# Side-chain swaps in a nanobody against a DUF721 protein

The starting design was a 118-residue nanobody (VHH), modelled against a helical surface of a DUF721 domain-containing protein from a Rhodothermaceae bacterium. All structures and binding outcomes here were predicted, and none was measured.

Target: MNSQRQGAPQVLGDLMDTAIDDLGVRAGVDQSRAIEVWHDIAGPIIARVTERVWVRRGKMYVELNSGTWRQELHMHRIQWRDRLNEKLGKRIINEIVFR

Starting nanobody: QVQLQESGGGLVQAGGSLRLSCAASGYSISDLLMGWYRQAPGKEREFVAAIFSSGSIDYADSVKGRFTISRDNAKNTVYLQMNSLKPEDTAVYYCAAFDVLRGELFYWGQGTQVTVSS

Predicted structure:
Amino acid sequence: MNSQRQGAPQVLGDLMDTAIDDLGVRAGVDQSRAIEVWHDIAGPIIARVTERVWVRRGKMYVELNSGTWRQELHMHRIQWRDRLNEKLGKRIINEIVFR
Amino acid sequence: QVQLQESGGGLVQAGGSLRLSCAASGYSISDLLMGWYRQAPGKEREFVAAIFSSGSIDYADSVKGRFTISRDNAKNTVYLQMNSLKPEDTAVYYCAAFDVLRGELFYWGQGTQVTVSS
Repeated sequence: MNSQRQGAPQVLGDLMDTAIDDLGVRAGVDQSRAIEVWHDIAGPIIARVTERVWVRRGKMYVELNSGTWRQELHMHRIQWRDRLNEKLGKRIINEIVFR
Repeated sequence: QVQLQESGGGLVQAGGSLRLSCAASGYSISDLLMGWYRQAPGKEREFVAAIFSSGSIDYADSVKGRFTISRDNAKNTVYLQMNSLKPEDTAVYYCAAFDVLRGELFYWGQGTQVTVSS
């Protein structure tokens, strides 16, 4: 087995991935994955104070119903961003905004 | 592995006081968010109080003015002083620990029963 035998399915898969990226659909998939991973790593304690989470232009917004939690998470926002991207396997989120 | 052990629960008359303790072992609590939760029979576990490593404190509305959370990092222990107890405070009280910096450490204690008689 050589890369040429796998090339036909691989080449089609590569073309599909390129077309998805060109049309911007990959961004929507990456955003959904980022939100899922956030809920996974944040856990039930942060979930209790979370109103909603969304992504726009590479920023993740986490809306919280507690001012204390906003301040405390903001102080660690770089570490949370880095852990989120590490779990995602690539840099999808460039900034997390706790509001 | 963090192990959390609650103590100080018991039976008390309405209007009375109790002080709960949560001793941690296997890990220092100095950088952790420490909290108290409670669960009454047939109800979901609910938030009571939390104290951040920074010293910031958050209370549930139902206990504000009556309960006080504090920590003693030298003893690796967190406390809940419960005053003006009401029958509605009857529950199993759980200690919890969370590493806000890493987001991975989350542990519950075994719980301690608090029963407030009228």

Positions are numbered sequentially along each chain, without an antibody numbering scheme. In the binder's CDR2, F52 lay against target T68, W69 and E72, S54 and S56 hydrogen-bonded to that same glutamate, and D58 formed a salt bridge with target R48. Binder F47, in the framework, also touched that arginine, while L33 in CDR1 met target W69.

In CDR3, F98 rested on target I45, I46 and W80, F106 on target P44 and I45, and V100 and L101 on target H76. The backbone at binder V100 and R102 hydrogen-bonded to target W80 and R83, respectively.

Each variant was compared with the best design so far, called the reference.

## CDR3 beside target H76 and R83

The first swap was L101A. Relative to the starting design, predicted affinity was raised. Alanine still touched target H76, as leucine had, and binder F98 gained a contact with target W69. The leucine's extra bulk was apparently unnecessary, and removing it may have let the loop settle better. L101A was carried forward.

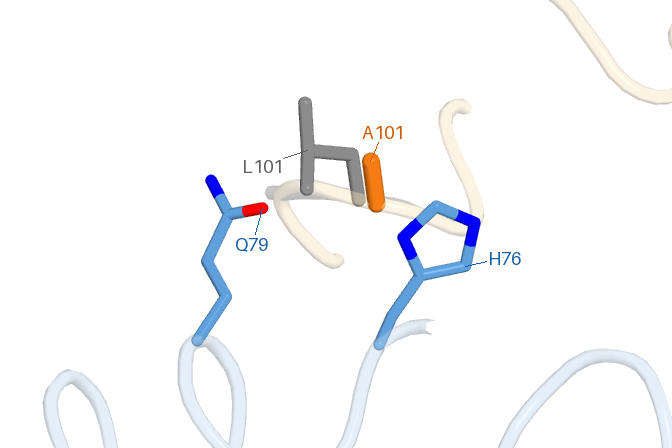
L101A near target H76 and Q79, with the old side chain in gray, the new one in orange and target residues in blue. Here and below, any dashes link polar atoms that lie close in one sampled model; the text counts only contacts that most of the models share.

Introduced into this binder, R102S was a large improvement for predicted binding. The backbone hydrogen bond to target R83 survived, and binder A101 gained one to target W80, although binder E104 came near the like-charged target E86. A small, neutral residue plausibly fitted beside the target's arginine more easily than a long, positive one. R102S joined the reference.

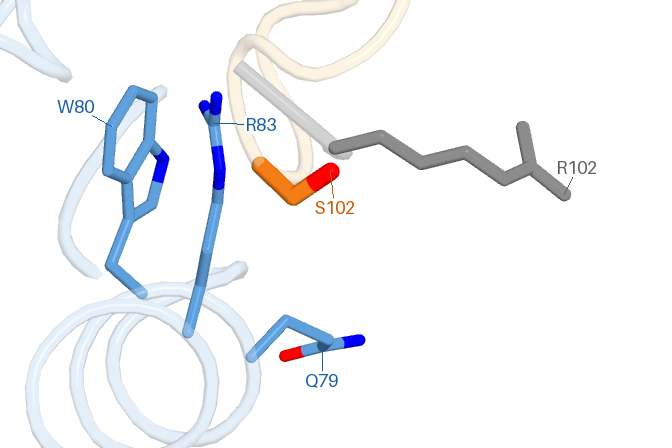
R102S with target Q79, W80 and R83.

## CDR2 and CDR1 at target E72 and W69

After S54G, the binder was predicted to bind about as before. Serine had hydrogen-bonded to target E72, whereas glycine made no consistent contact. That bond seemed dispensable, perhaps because binder S56 still engaged the same glutamate. The reference kept S54.

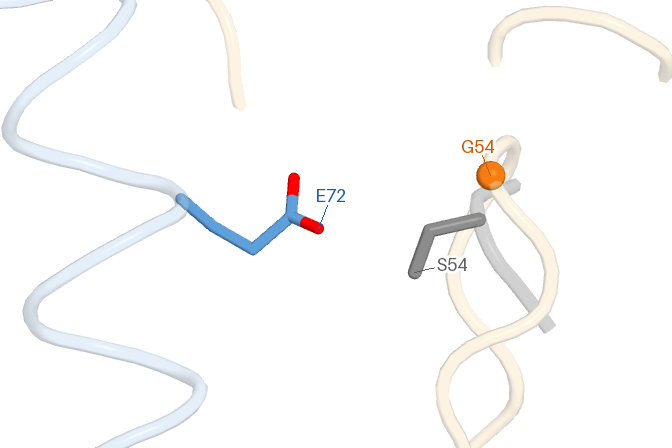
S54G beside target E72.

L33R left modelled binding essentially unchanged. Arginine lay against target W69 as leucine had. Binder D58 traded its salt bridge with target R48 for a hydrogen bond and packing with target T68. Target R48 also lost binder F47 but gained a backbone hydrogen bond with binder R45, and binder E104 moved away from target E86. These shifts may have balanced out, and the swap was not kept.

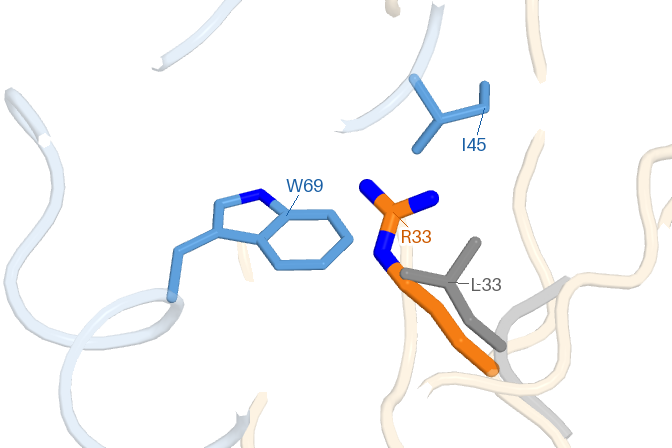
L33R with target I45 and W69.

## CDR3 around target W80

The F98L variant, set against the reference, was a weaker binder in the prediction. Phenylalanine had reached target I45, I46, W69 and W80, but leucine reached only I45 and W69. The backbone bond from binder A101 to target W80 disappeared, and target R48 again exchanged binder F47 and D58 for a backbone bond with binder R45. Leucine was probably too small to span this hydrophobic patch, and F98 stayed.

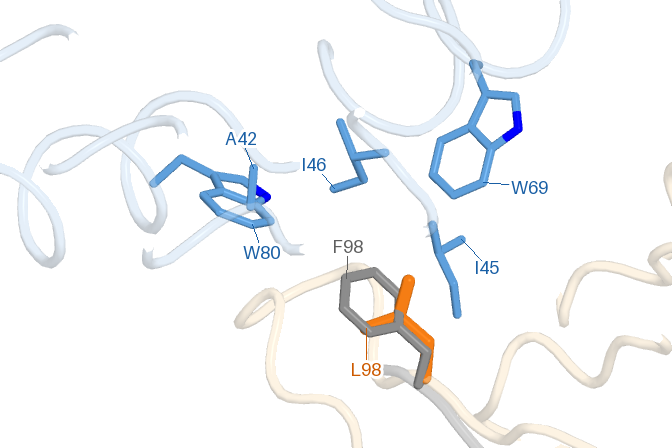
F98L among target A42, I45, I46, W69 and W80.

Predicted binding of the target improved after V100Q. In the reference, valine had rested against target W69 and E72. Glutamine gave up that packing but kept the backbone hydrogen bond to target W80. Elsewhere, binder D58 gained a hydrogen bond to target W69 and binder S102 settled against target R83, while binder F98 left target W69 and binder E104 drew away from target E86. Since glutamine added no contact of its own, the benefit may have been indirect. V100Q was carried forward with L101A and R102S.

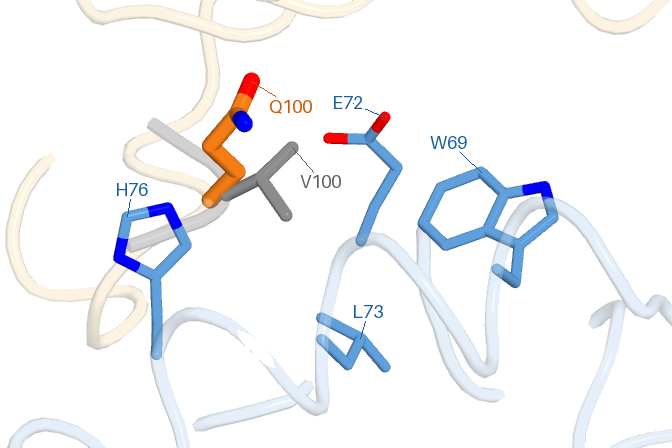
V100Q with target W69, E72, L73 and H76.

## The phenylalanines facing target W69 and I45

Next came F52L. Relative to the reference, predicted affinity was sharply lowered. The phenylalanine had covered target T68, W69 and E72, but with leucine the binder could not be placed reliably, so no new contacts could be read. The broad, flat ring may have been needed to seat CDR2. The swap was dropped.

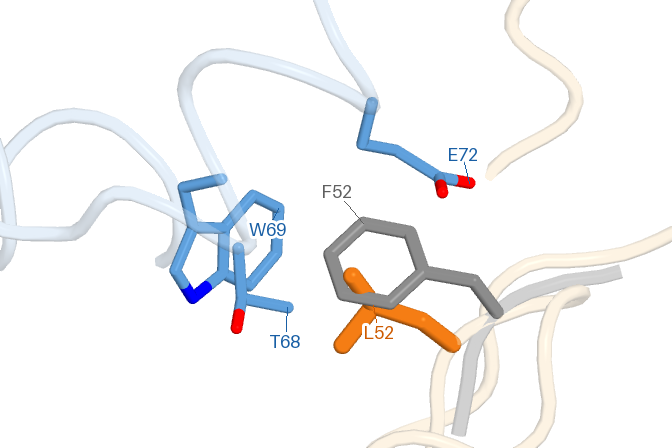
F52L with target T68, W69 and E72.

Introduced into the reference, F98I was a large setback for computed binding. Of the ring's contacts with target I45, I46 and W80, isoleucine retained only I45, and binder F106 lost its own contact with that residue. Together with the leucine variant, this suggested that hydrophobicity alone could not replace the ring's reach and shape. F98 was retained.

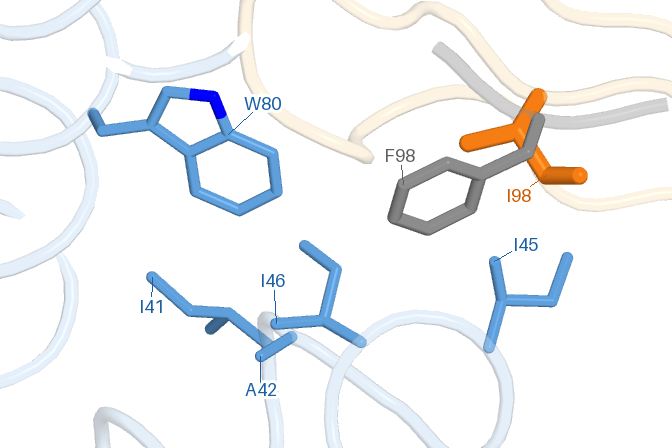
F98I among target I41, A42, I45, I46 and W80.

After F106H, the binder was expected to bind more loosely. Histidine made a hydrogen bond to the backbone of target I41 in place of phenylalanine's packing against target P44 and I45. Proline and isoleucine offer a nonpolar surface, and the new polar bond apparently did not pay for leaving it. The reference was unchanged.

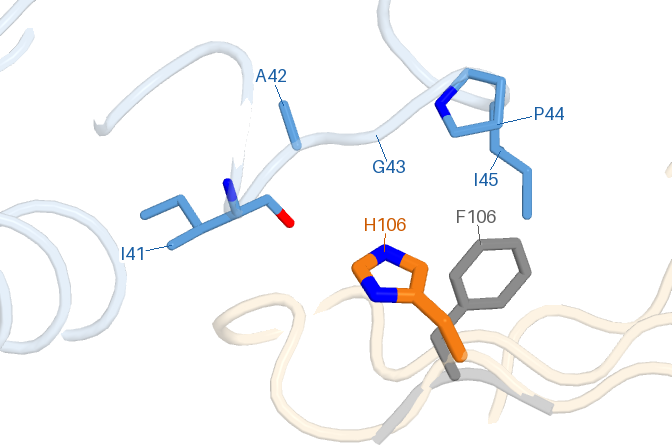
F106H along target I41, A42, G43, P44 and I45.

## CDR3 between target R83 and P44

E104V left predicted binding about the same. Valine leaned on target R83 as glutamate had, and no other contact changed. The glutamate had formed no salt bridge with that arginine in the reference, which may explain why removing its charge mattered little. E104 stayed.

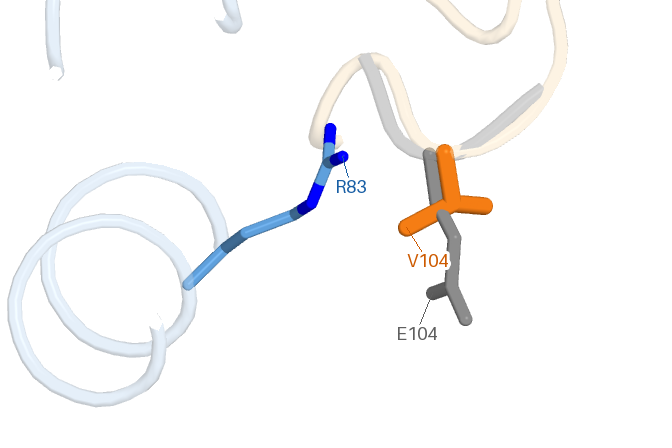
E104V beside target R83.

The S102Y variant was predicted to be a weaker binder than the reference. Serine had nestled against target Q79 and R83, with a backbone hydrogen bond to the latter, whereas tyrosine only grazed them. Binder G103 lost its backbone bond to target R83, and binder F106 came off target P44 and I45. New packing of binder L33 on target I45 and binder S56 on target E72 did not appear to compensate. Like the original arginine, tyrosine was probably too bulky here, and S102 was kept.

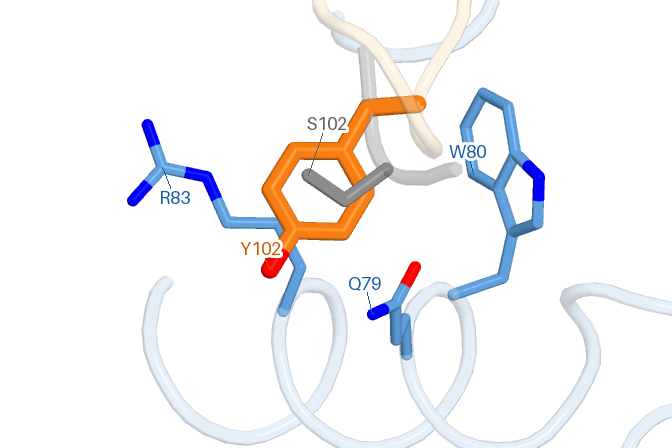
S102Y with target Q79, W80 and R83.

Modelled binding deteriorated greatly after E104W. Tryptophan still touched target R83, but binder S102 lost its backbone bond to that residue. Binder F98 also lost target I46, and binder F106 lost target P44. Because valine had been tolerated, the likelier cause was the large indole disturbing the loop rather than the loss of charge. The swap was discarded.

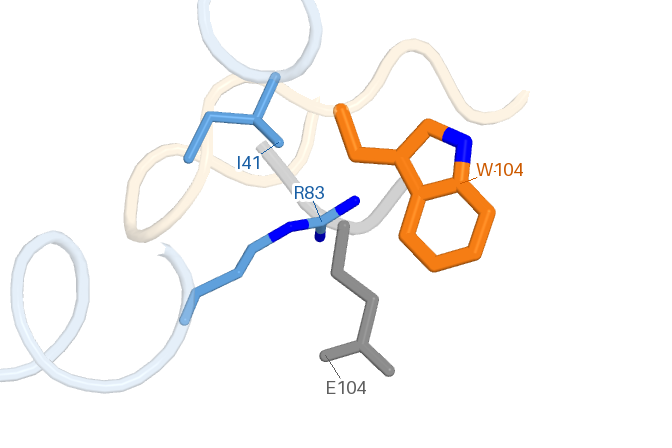
E104W with target I41 and R83.

With F106R, predicted affinity was lowered relative to the reference. Arginine merely brushed target G43 and P44, where phenylalanine had covered P44 and I45. Binder Y37 lost its contact with target I45, and binder F98 lost target I46 and W80, although binder E104 gained a salt bridge with target R83. As with histidine, a more polar side chain seemed a poor match for this surface. F106 remained.

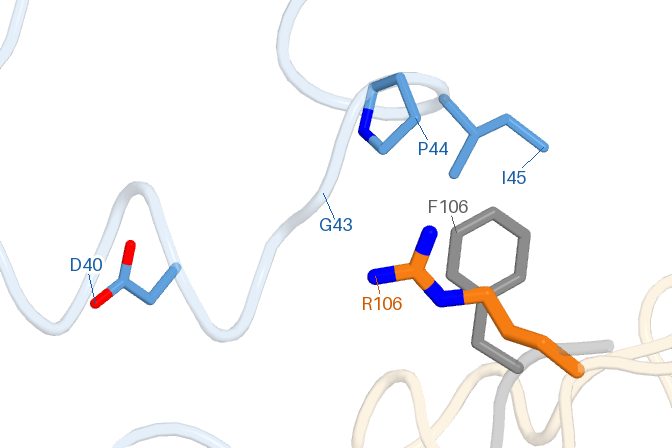
F106R near target D40, G43, P44 and I45.

Introduced into the reference, G103L was a severe setback for predicted binding. Glycine had made a backbone hydrogen bond to target R83. Leucine instead lay against target I46, W69 and W80, and binder D58 gained packing on target W69. Meanwhile, binder F98 lost target I46, binder Q100 lost its backbone bond to target W80, and binder S102 no longer rested on target R83. The added side chain probably competed with F98 and reshaped the loop, so its new hydrophobic contacts came at the expense of existing ones. G103 stayed.

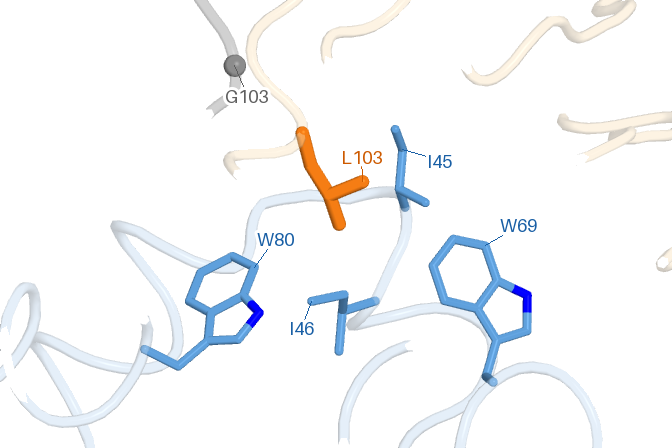
G103L, with the old binder laid onto the new pose, near target I45, I46, W69 and W80.

## CDR3 and CDR2 near target E72

After Q100A, the binder was predicted to bind less tightly. Alanine kept the backbone hydrogen bond to target W80, and the only change was that binder E104 again approached target E86. That pairing had also been present with valine at this position, so repulsion may have contributed. However, it had first appeared alongside the large gain from R102S, and the contacts did not fully explain this result. Q100 was retained.

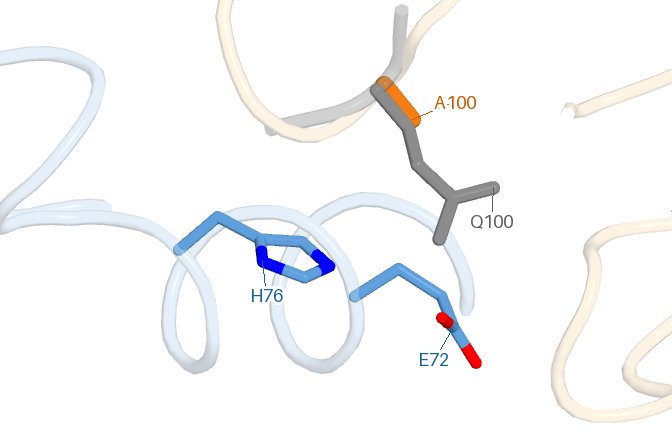
Q100A with target E72 and H76.

F52W greatly weakened computed binding. Tryptophan kept the phenylalanine's contacts with target W69 and E72 but lost T68, a small change for so large an effect. With the smaller leucine also faring much worse, the site seemed to favor the particular size and shape of a phenyl ring. The reference kept F52.

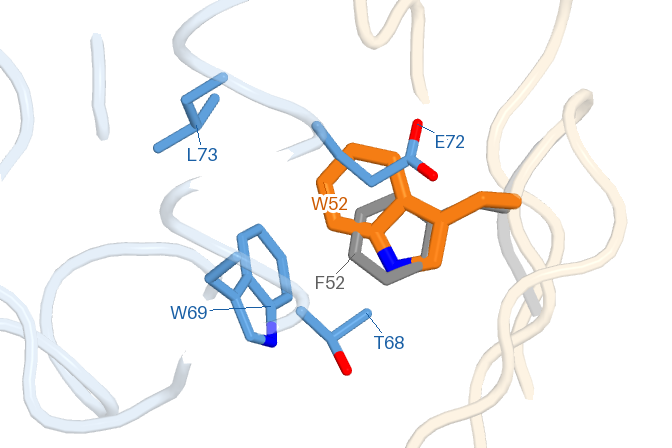
F52W with target T68, W69, E72 and L73.

## The whole interface

The best design overall was L101A+R102S+V100Q. It was predicted to bind far better than the starting nanobody, and its interface was modelled with confidence.

Final nanobody: QVQLQESGGGLVQAGGSLRLSCAASGYSISDLLMGWYRQAPGKEREFVAAIFSSGSIDYADSVKGRFTISRDNAKNTVYLQMNSLKPEDTAVYYCAAFDQASGELFYWGQGTQVTVSS

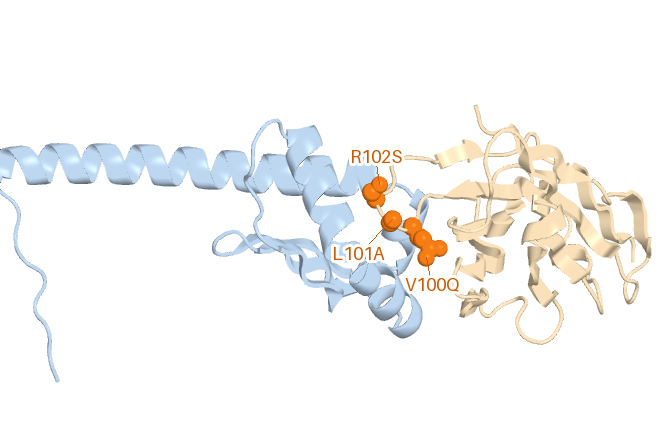
The final complex, with the target in pale blue, the binder in pale orange and the side chains changed by L101A+R102S+V100Q as orange spheres.

The predictions favored a binder anchored by phenylalanines: F52 against target T68, W69 and E72, F98 against target I45, I46 and W80, and F106 against target P44 and I45. They also favored a compact CDR3 stretch of A101, S102 and G103, with backbone hydrogen bonds to target W80 and R83. Just before that stretch, glutamine at binder position 100 did better than valine or alanine. Binder positions 33, 54 and 104 were more forgiving, accepting arginine, glycine and valine, respectively, with no clear gain or loss.

The swaps to avoid, by these predictions, were smaller aliphatic residues at binder positions 52 and 98, tryptophan at 52 or 104, polar or charged residues at 106, and bulky side chains at 101 to 103.